Engineer: A tryptophan on a helix near the target's N-terminus meets both helices of our 91-residue minibinder. The target is a MalT-like TPR region domain-containing protein from Burkholderia ubonensis.

Target sequence: MRLCLQRGWLERAKETAAGLAALMPEQPPAPMGSFLETWASWCEVQARLDIATGRSDRAAERLDELKHTFARAGMKYLEARTSLLRALALEQANAHEAASAALEDALRYAQSNGMISSFVDEGEPSLRLLTRWTRDTPDRASIQRAFVDLTCSPRLVR

Starting binder: NKELRLMLQFIAWLEKFKRALIKQLKKLERILREVEESKEEGEGDGDDDDEIEEIEKQIKQIKKMIKILEEGLEVLEAYAKIYKKELKKHQ

In silico complex, binder last:
Amino acid sequence: MRLCLQRGWLERAKETAAGLAALMPEQPPAPMGSFLETWASWCEVQARLDIATGRSDRAAERLDELKHTFARAGMKYLEARTSLLRALALEQANAHEAASAALEDALRYAQSNGMISSFVDEGEPSLRLLTRWTRDTPDRASIQRAFVDLTCSPRLVR
Amino acid sequence: NKELRLMLQFIAWLEKFKRALIKQLKKLERILREVEESKEEGEGDGDDDDEIEEIEKQIKQIKKMIKILEEGLEVLEAYAKIYKKELKKHQ
Repeated sequence: MRLCLQRGWLERAKETAAGLAALMPEQPPAPMGSFLETWASWCEVQARLDIATGRSDRAAERLDELKHTFARAGMKYLEARTSLLRALALEQANAHEAASAALEDALRYAQSNGMISSFVDEGEPSLRLLTRWTRDTPDRASIQRAFVDLTCSPRLVR
Repeated sequence: NKELRLMLQFIAWLEKFKRALIKQLKKLERILREVEESKEEGEGDGDDDDEIEEIEKQIKQIKKMIKILEEGLEVLEAYAKIYKKELKKHQ
């Protein structure tokens, strides 16, 4: 029952995304006010569908382009959040060194600005990534320990 | 449950995209009204007709995308609701 529901849901998600893709421009339009927001939202939908369908390397490529777009626009919070999602995509693709680098980019902003909810919203994949990163780089992780401990707190698991 | 979380997260991202499209639609409708008013008052020139056509094309495309999103979200939410109910049966 549940496997059939999951497959049906995924097929309908693909159909929805395909219908949208047929109407979206092939290249990003020039950023003009709210159109950057629309383009960014679309890129995030595409990246999340790629992650869900096992195309995590393609998702990482999309998220790198989006991260660059936010950096040019000076949107530091969104740049950092995009780097977190890119790290999760790279981890799923087993590109662990690249995933660690992308995570560290996100953590540089999060350490000073409090980005805990972004990690909590991603759920167990972000906890797995933080746990592996802490294990692999314990001296770097000691600087981030309070953030990691709070993010991994059982009381944030619902 | 991992699968339910992924379903709900994707639904939330489609809703965010829909909201961005609605915001852009409202901006384009305002711009179209302003260009049409300028033309009626004799302030426009021949290039106004080409601008109106392009804006109307963009509005039409955005409305199609919003409809696709509304229909897709309805189905995806229904699947997630049934999946959540099935999870509760095994608790």

Analyst: That tryptophan is target W9. Every structure and binding outcome here is computed rather than measured.

Engineer: Would F17Y+A80I+I82V be expected to raise or lower binding relative to the start?

Analyst: It is predicted to lower it sharply. Binder F17, on the first helix, originally nestles among target L20, T38, S41, W42 and V45. On the second, A80 grazes target W9 and I82 touches target L5. The mutant cannot be placed reliably, and no single replacement can be blamed.

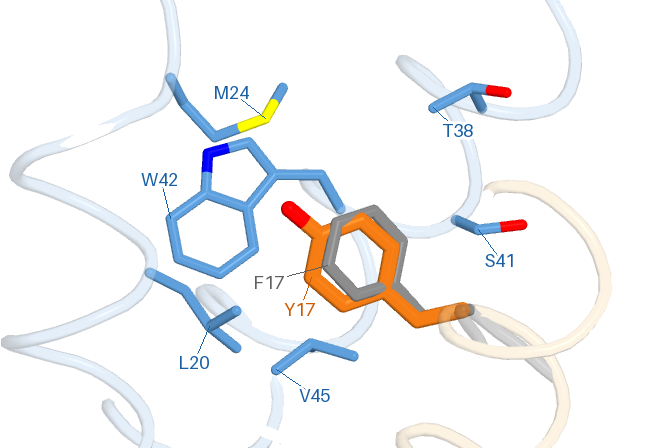
F17Y overlaid on the earlier pose near target L20, T38 and W42, with the old side chain gray, the new orange and target residues blue. These views use one predicted model apiece and draw its polar contacts as dashes; the discussion ignores those that don't recur across predictions.

Engineer: What happens with F17Y alone?

Analyst: Predicted binding decreases. Tyrosine keeps target L20, T38 and W42 but loses S41 and V45. Its extra hydroxyl may be hard to accommodate where the phenylalanine ring sits.

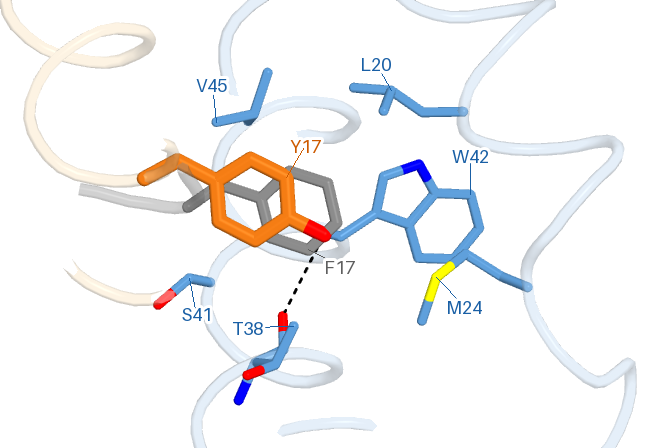
F17Y beside target L20, T38, S41, W42 and V45.

Engineer: How would a binder carrying F10L+F17P+L76M fare?

Analyst: Likely on par with the start. In the first helix, binder F10 touches target W9, A13, V45 and L49, whereas leucine keeps only W9. Proline at 17 retains just target S41 and V45. In the second helix, L76 covers target W9, R12 and A13, and methionine keeps only A13. Binder M65 gains target F35, but the contacts hardly explain why so much lost packing is tolerated.

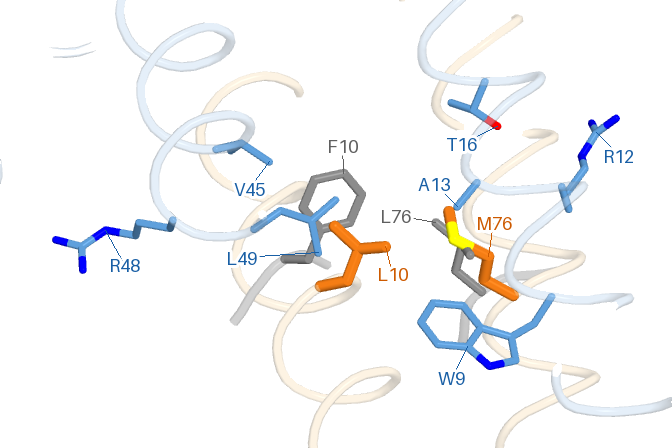
F10L and L76M near target W9, A13, V45 and L49.

Engineer: Is F17W expected to enhance or reduce affinity?

Analyst: It is expected to reduce it. Tryptophan touches the same target residues as phenylalanine, so the contacts offer no explanation. Together with tyrosine, it suggests that enlarging this ring crowds the site.

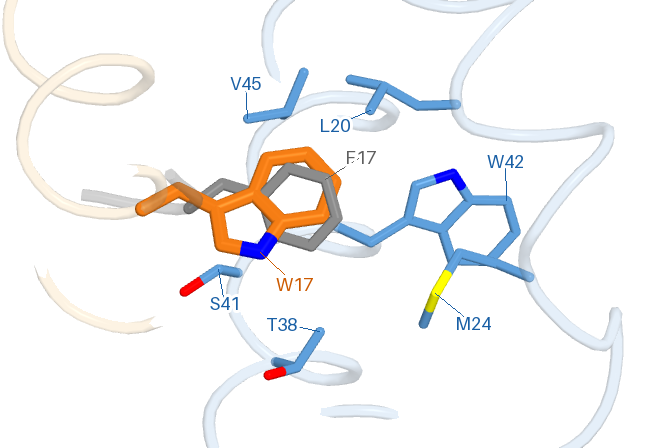
F17W among target L20, T38, S41, W42 and V45.

Engineer: Is E86Y harmful or helpful to the complex?

Analyst: Roughly neutral, by prediction. Near the binder's C-terminus, either side chain lies against target M1 and R2. Binder Y83 gains a hydrogen bond to target Q6, while binder L87 leaves target R2. The starting design remains the best design so far.

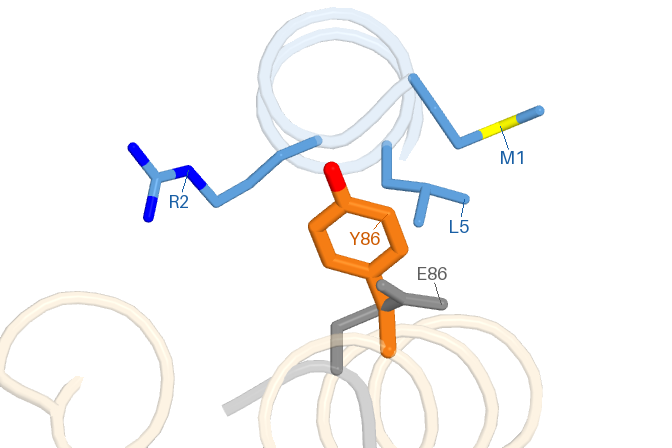
E86Y next to target M1, R2 and L5.

Engineer: Would A20K+L76P be expected to raise or lower binding?

Analyst: The prediction is that it lowers it. Binder A20, in the first helix, only brushes target T38 and S41, while lysine brings a positive charge close to target R81. Proline at 76 keeps target W9 but loses R12 and A13, and the pose shifts. Charge repulsion or a distorted second helix could be responsible.

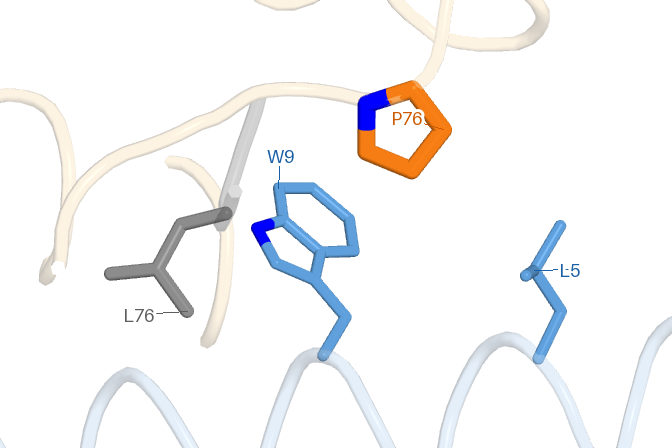
L76P near target L5 and W9, with the old binder overlaid on the new pose.

Engineer: What happens to predicted binding with I11V+I68Q?

Analyst: It stays put in the model. Shortening binder I11 removes only a glancing contact with target W9. At 68, on the second helix, glutamine keeps target G19 and trades L20 for L23. That spot apparently tolerates a polar side chain.

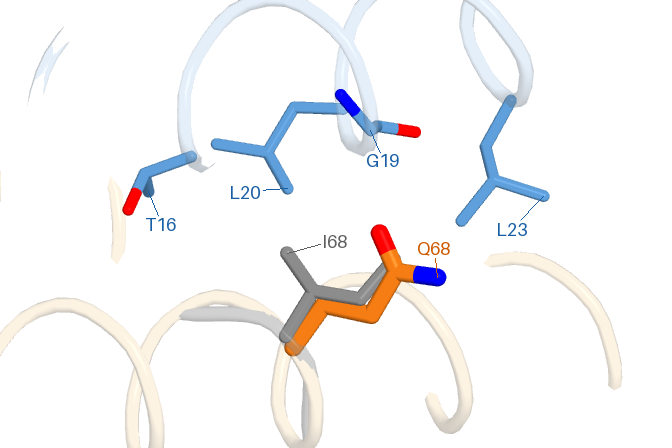
I68Q near target G19, L20 and L23.

Engineer: How would K16F+F17E+K64F fare?

Analyst: Likely far worse than the start. The mutant removes binder K16 from the vicinity of like-charged target R81 and replaces binder K64, which rests on target L23. No trustworthy pose emerges. Glutamate at 17 might pay for burying a charge near target E44, though the replacements cannot be separated.

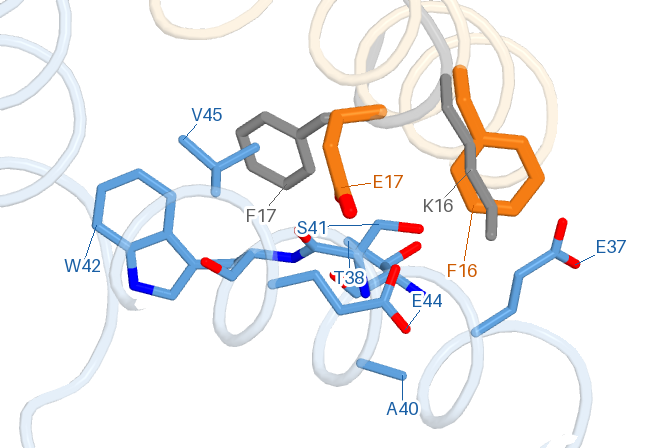
F17E and K16F overlaid on the earlier pose near target E37, S41, W42 and E44.

Engineer: Is Q9I+K27L predicted to enhance or reduce affinity?

Analyst: The expectation is a reduction. Both sit on the first helix. Binder Q9 grazes target E122, and isoleucine makes no lasting contact. Binder K27 hydrogen-bonds to target S34, which leucine cannot do. Hydrophobic side chains may be poorly matched to these polar surroundings.

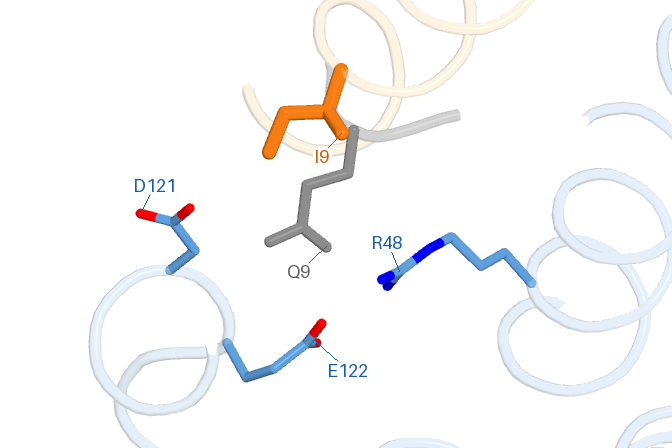
Q9I near target R48, D121 and E122.

Engineer: Is F10T harmful or helpful?

Analyst: Helpful, in the model, making this the best design so far. Threonine keeps target W9 and L49 while giving up A13 and V45, and binder L6 now reaches target A52. A smaller side chain may let the helix settle more comfortably. Leucine's earlier neutral result came with other replacements, so it doesn't test that idea cleanly.

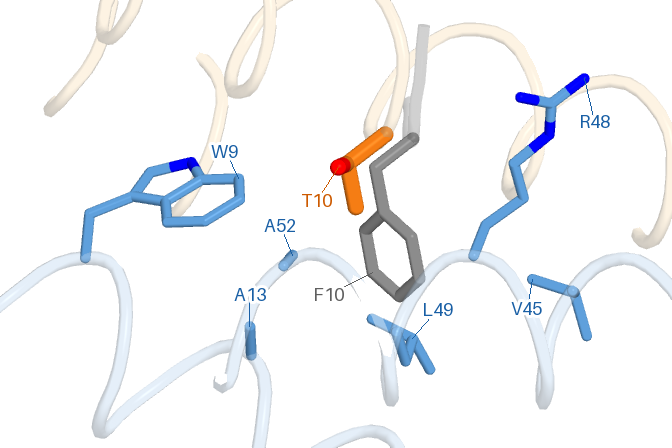
F10T near target W9, V45, L49 and A52.

Engineer: With F10T carried forward, would E86Y be expected to raise or lower binding?

Analyst: Neither; it is predicted to leave binding about the same. Here glutamate touches only target M1, and tyrosine adds R2, but binder L87 again loses that arginine. The neighbors seem to trade a contact, and we keep E86.

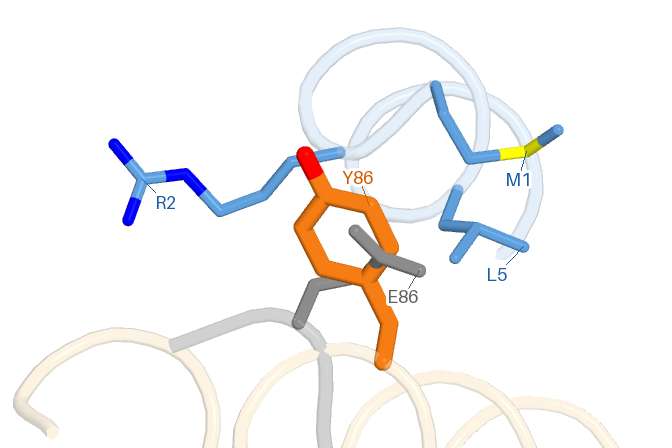
E86Y in the F10T background, beside target M1, R2 and L5.

Engineer: What happens if I introduce E36K?

Analyst: Predicted binding holds steady. Neither side chain at this first-helix position engages the target consistently, which probably explains why reversing the charge matters so little. Binder K64 loses target L23 without apparent cost.

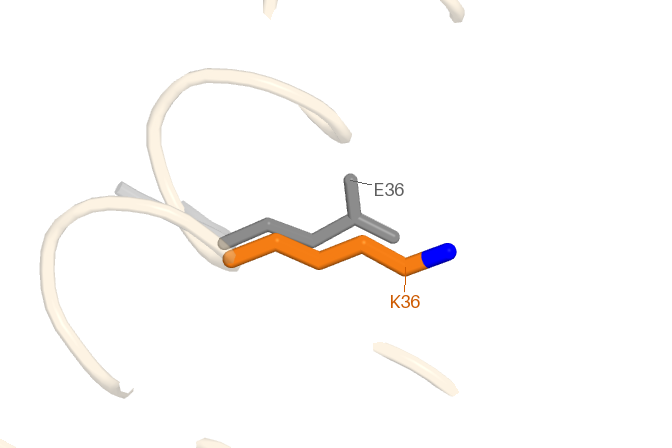
E36K, with no target residue close enough to be drawn.

Engineer: How would R5I+L14V+Q58E fare against the best design so far?

Analyst: Likely much worse. Beforehand, binder R5 grazes target E124, binder L14 rests on target V45, and Q58, on the second helix, has no stable contact. The mutant has no dependable pose. Losing a positive charge near an acidic patch, or shortening a hydrophobic contact with valine, which suits helices less well, could contribute.

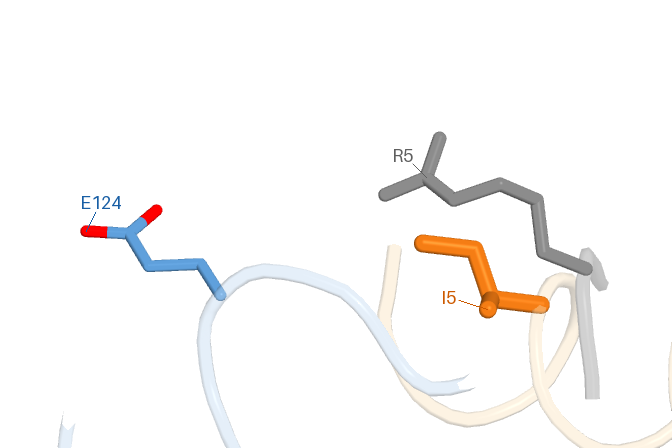
R5I near target E124.

Engineer: Is A20L+L28A+Y79K expected to be enhancing or reducing?

Analyst: Enhancing, according to the prediction, and it becomes the best design so far. Leucine at binder 20 reaches target E37 and T38, while position 28 stays out of contact. On the second helix, Y79 covers target L5, G8 and W9, and lysine keeps only W9. Binder E3 gains a hydrogen bond to that tryptophan, while binder K23 loses its salt bridge to target E37. Fuller packing at 20 may help, but the credit belongs to the set.

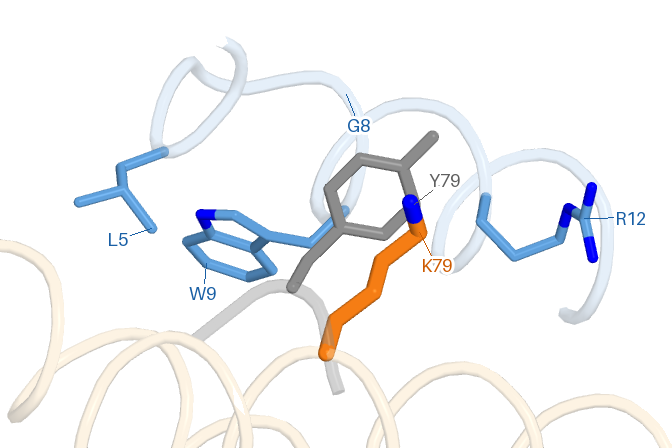
Y79K beside target L5, G8, W9 and R12.

Engineer: On top of those, is W13N+F17Q harmful or helpful?

Analyst: It is predicted to help, so both are kept. Asparagine at binder 13 touches target R48, as the tryptophan did. Glutamine at 17 leaves target L20, M24, T38 and W42, instead hydrogen-bonding to S41 and E44 and resting against V45. The pose shifts, and binder R5 forms a salt bridge with target E124. An uncharged amide can donate hydrogen bonds to an acidic neighbor without repulsion, which may distinguish it from glutamate. Neither replacement is tested alone, however.

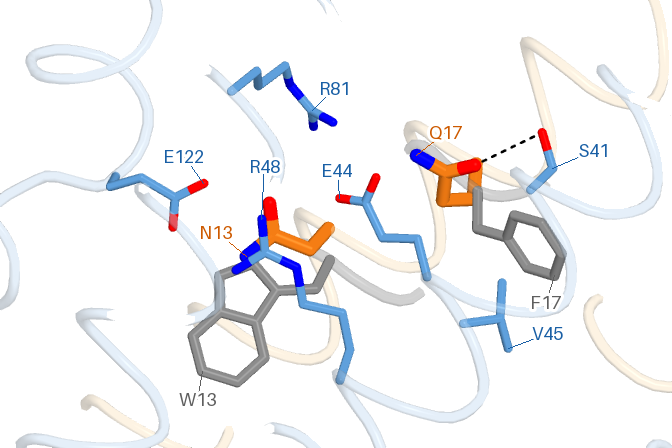
F17Q and W13N near target S41, E44, V45 and R48, with the old binder overlaid on the new pose.

Engineer: Which design is best overall?

Analyst: The one carrying F10T+W13N+F17Q+A20L+L28A+Y79K. It has a confidently modelled interface and is predicted to bind far better than the start.

Final binder: NKELRLMLQTIANLEKQKRLLIKQLKKAERILREVEESKEEGEGDGDDDDEIEEIEKQIKQIKKMIKILEEGLEVLEAKAKIYKKELKKHQ

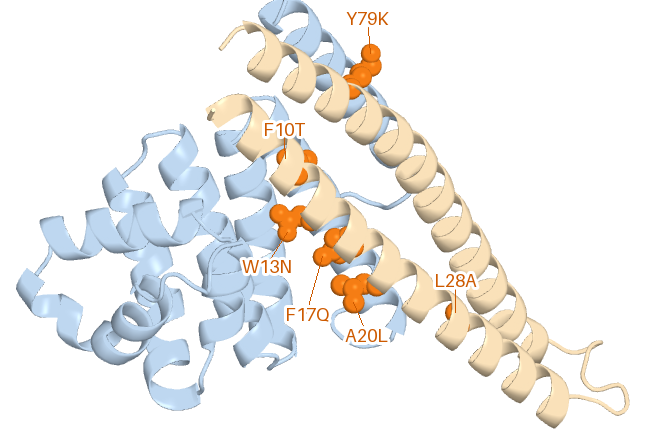
The whole final complex, with the target pale blue, the binder pale orange and side chains that differ from the start as orange spheres.

Engineer: So what does this target want from a binder?

Analyst: The predictions favor hydrophobic packing combined with well-placed polar groups. In the final model, binder M7, T10, L76 and K79 surround target W9, with small threonine preferred to phenylalanine at 10. Binder L14 and L69 cover target V45, while M65 fills the patch around target L20, L23, M24 and W42.

Along the first helix, they favor amides at 13 and 17, taken together, and binder Q24 hydrogen-bonds to target T38 and S41. Positive binder residues R5, K16 and K27 pair with target E124, D121 and E37, respectively. Binder positions 36 and 86 appear tolerant.

The predictions argue against rings larger than phenylalanine at 17. With less certainty, because they come in combinations, they also disfavor glutamate at 17, lysine at 20, proline at 76, valine at 14 and hydrophobic replacements at 5, 9 and 27.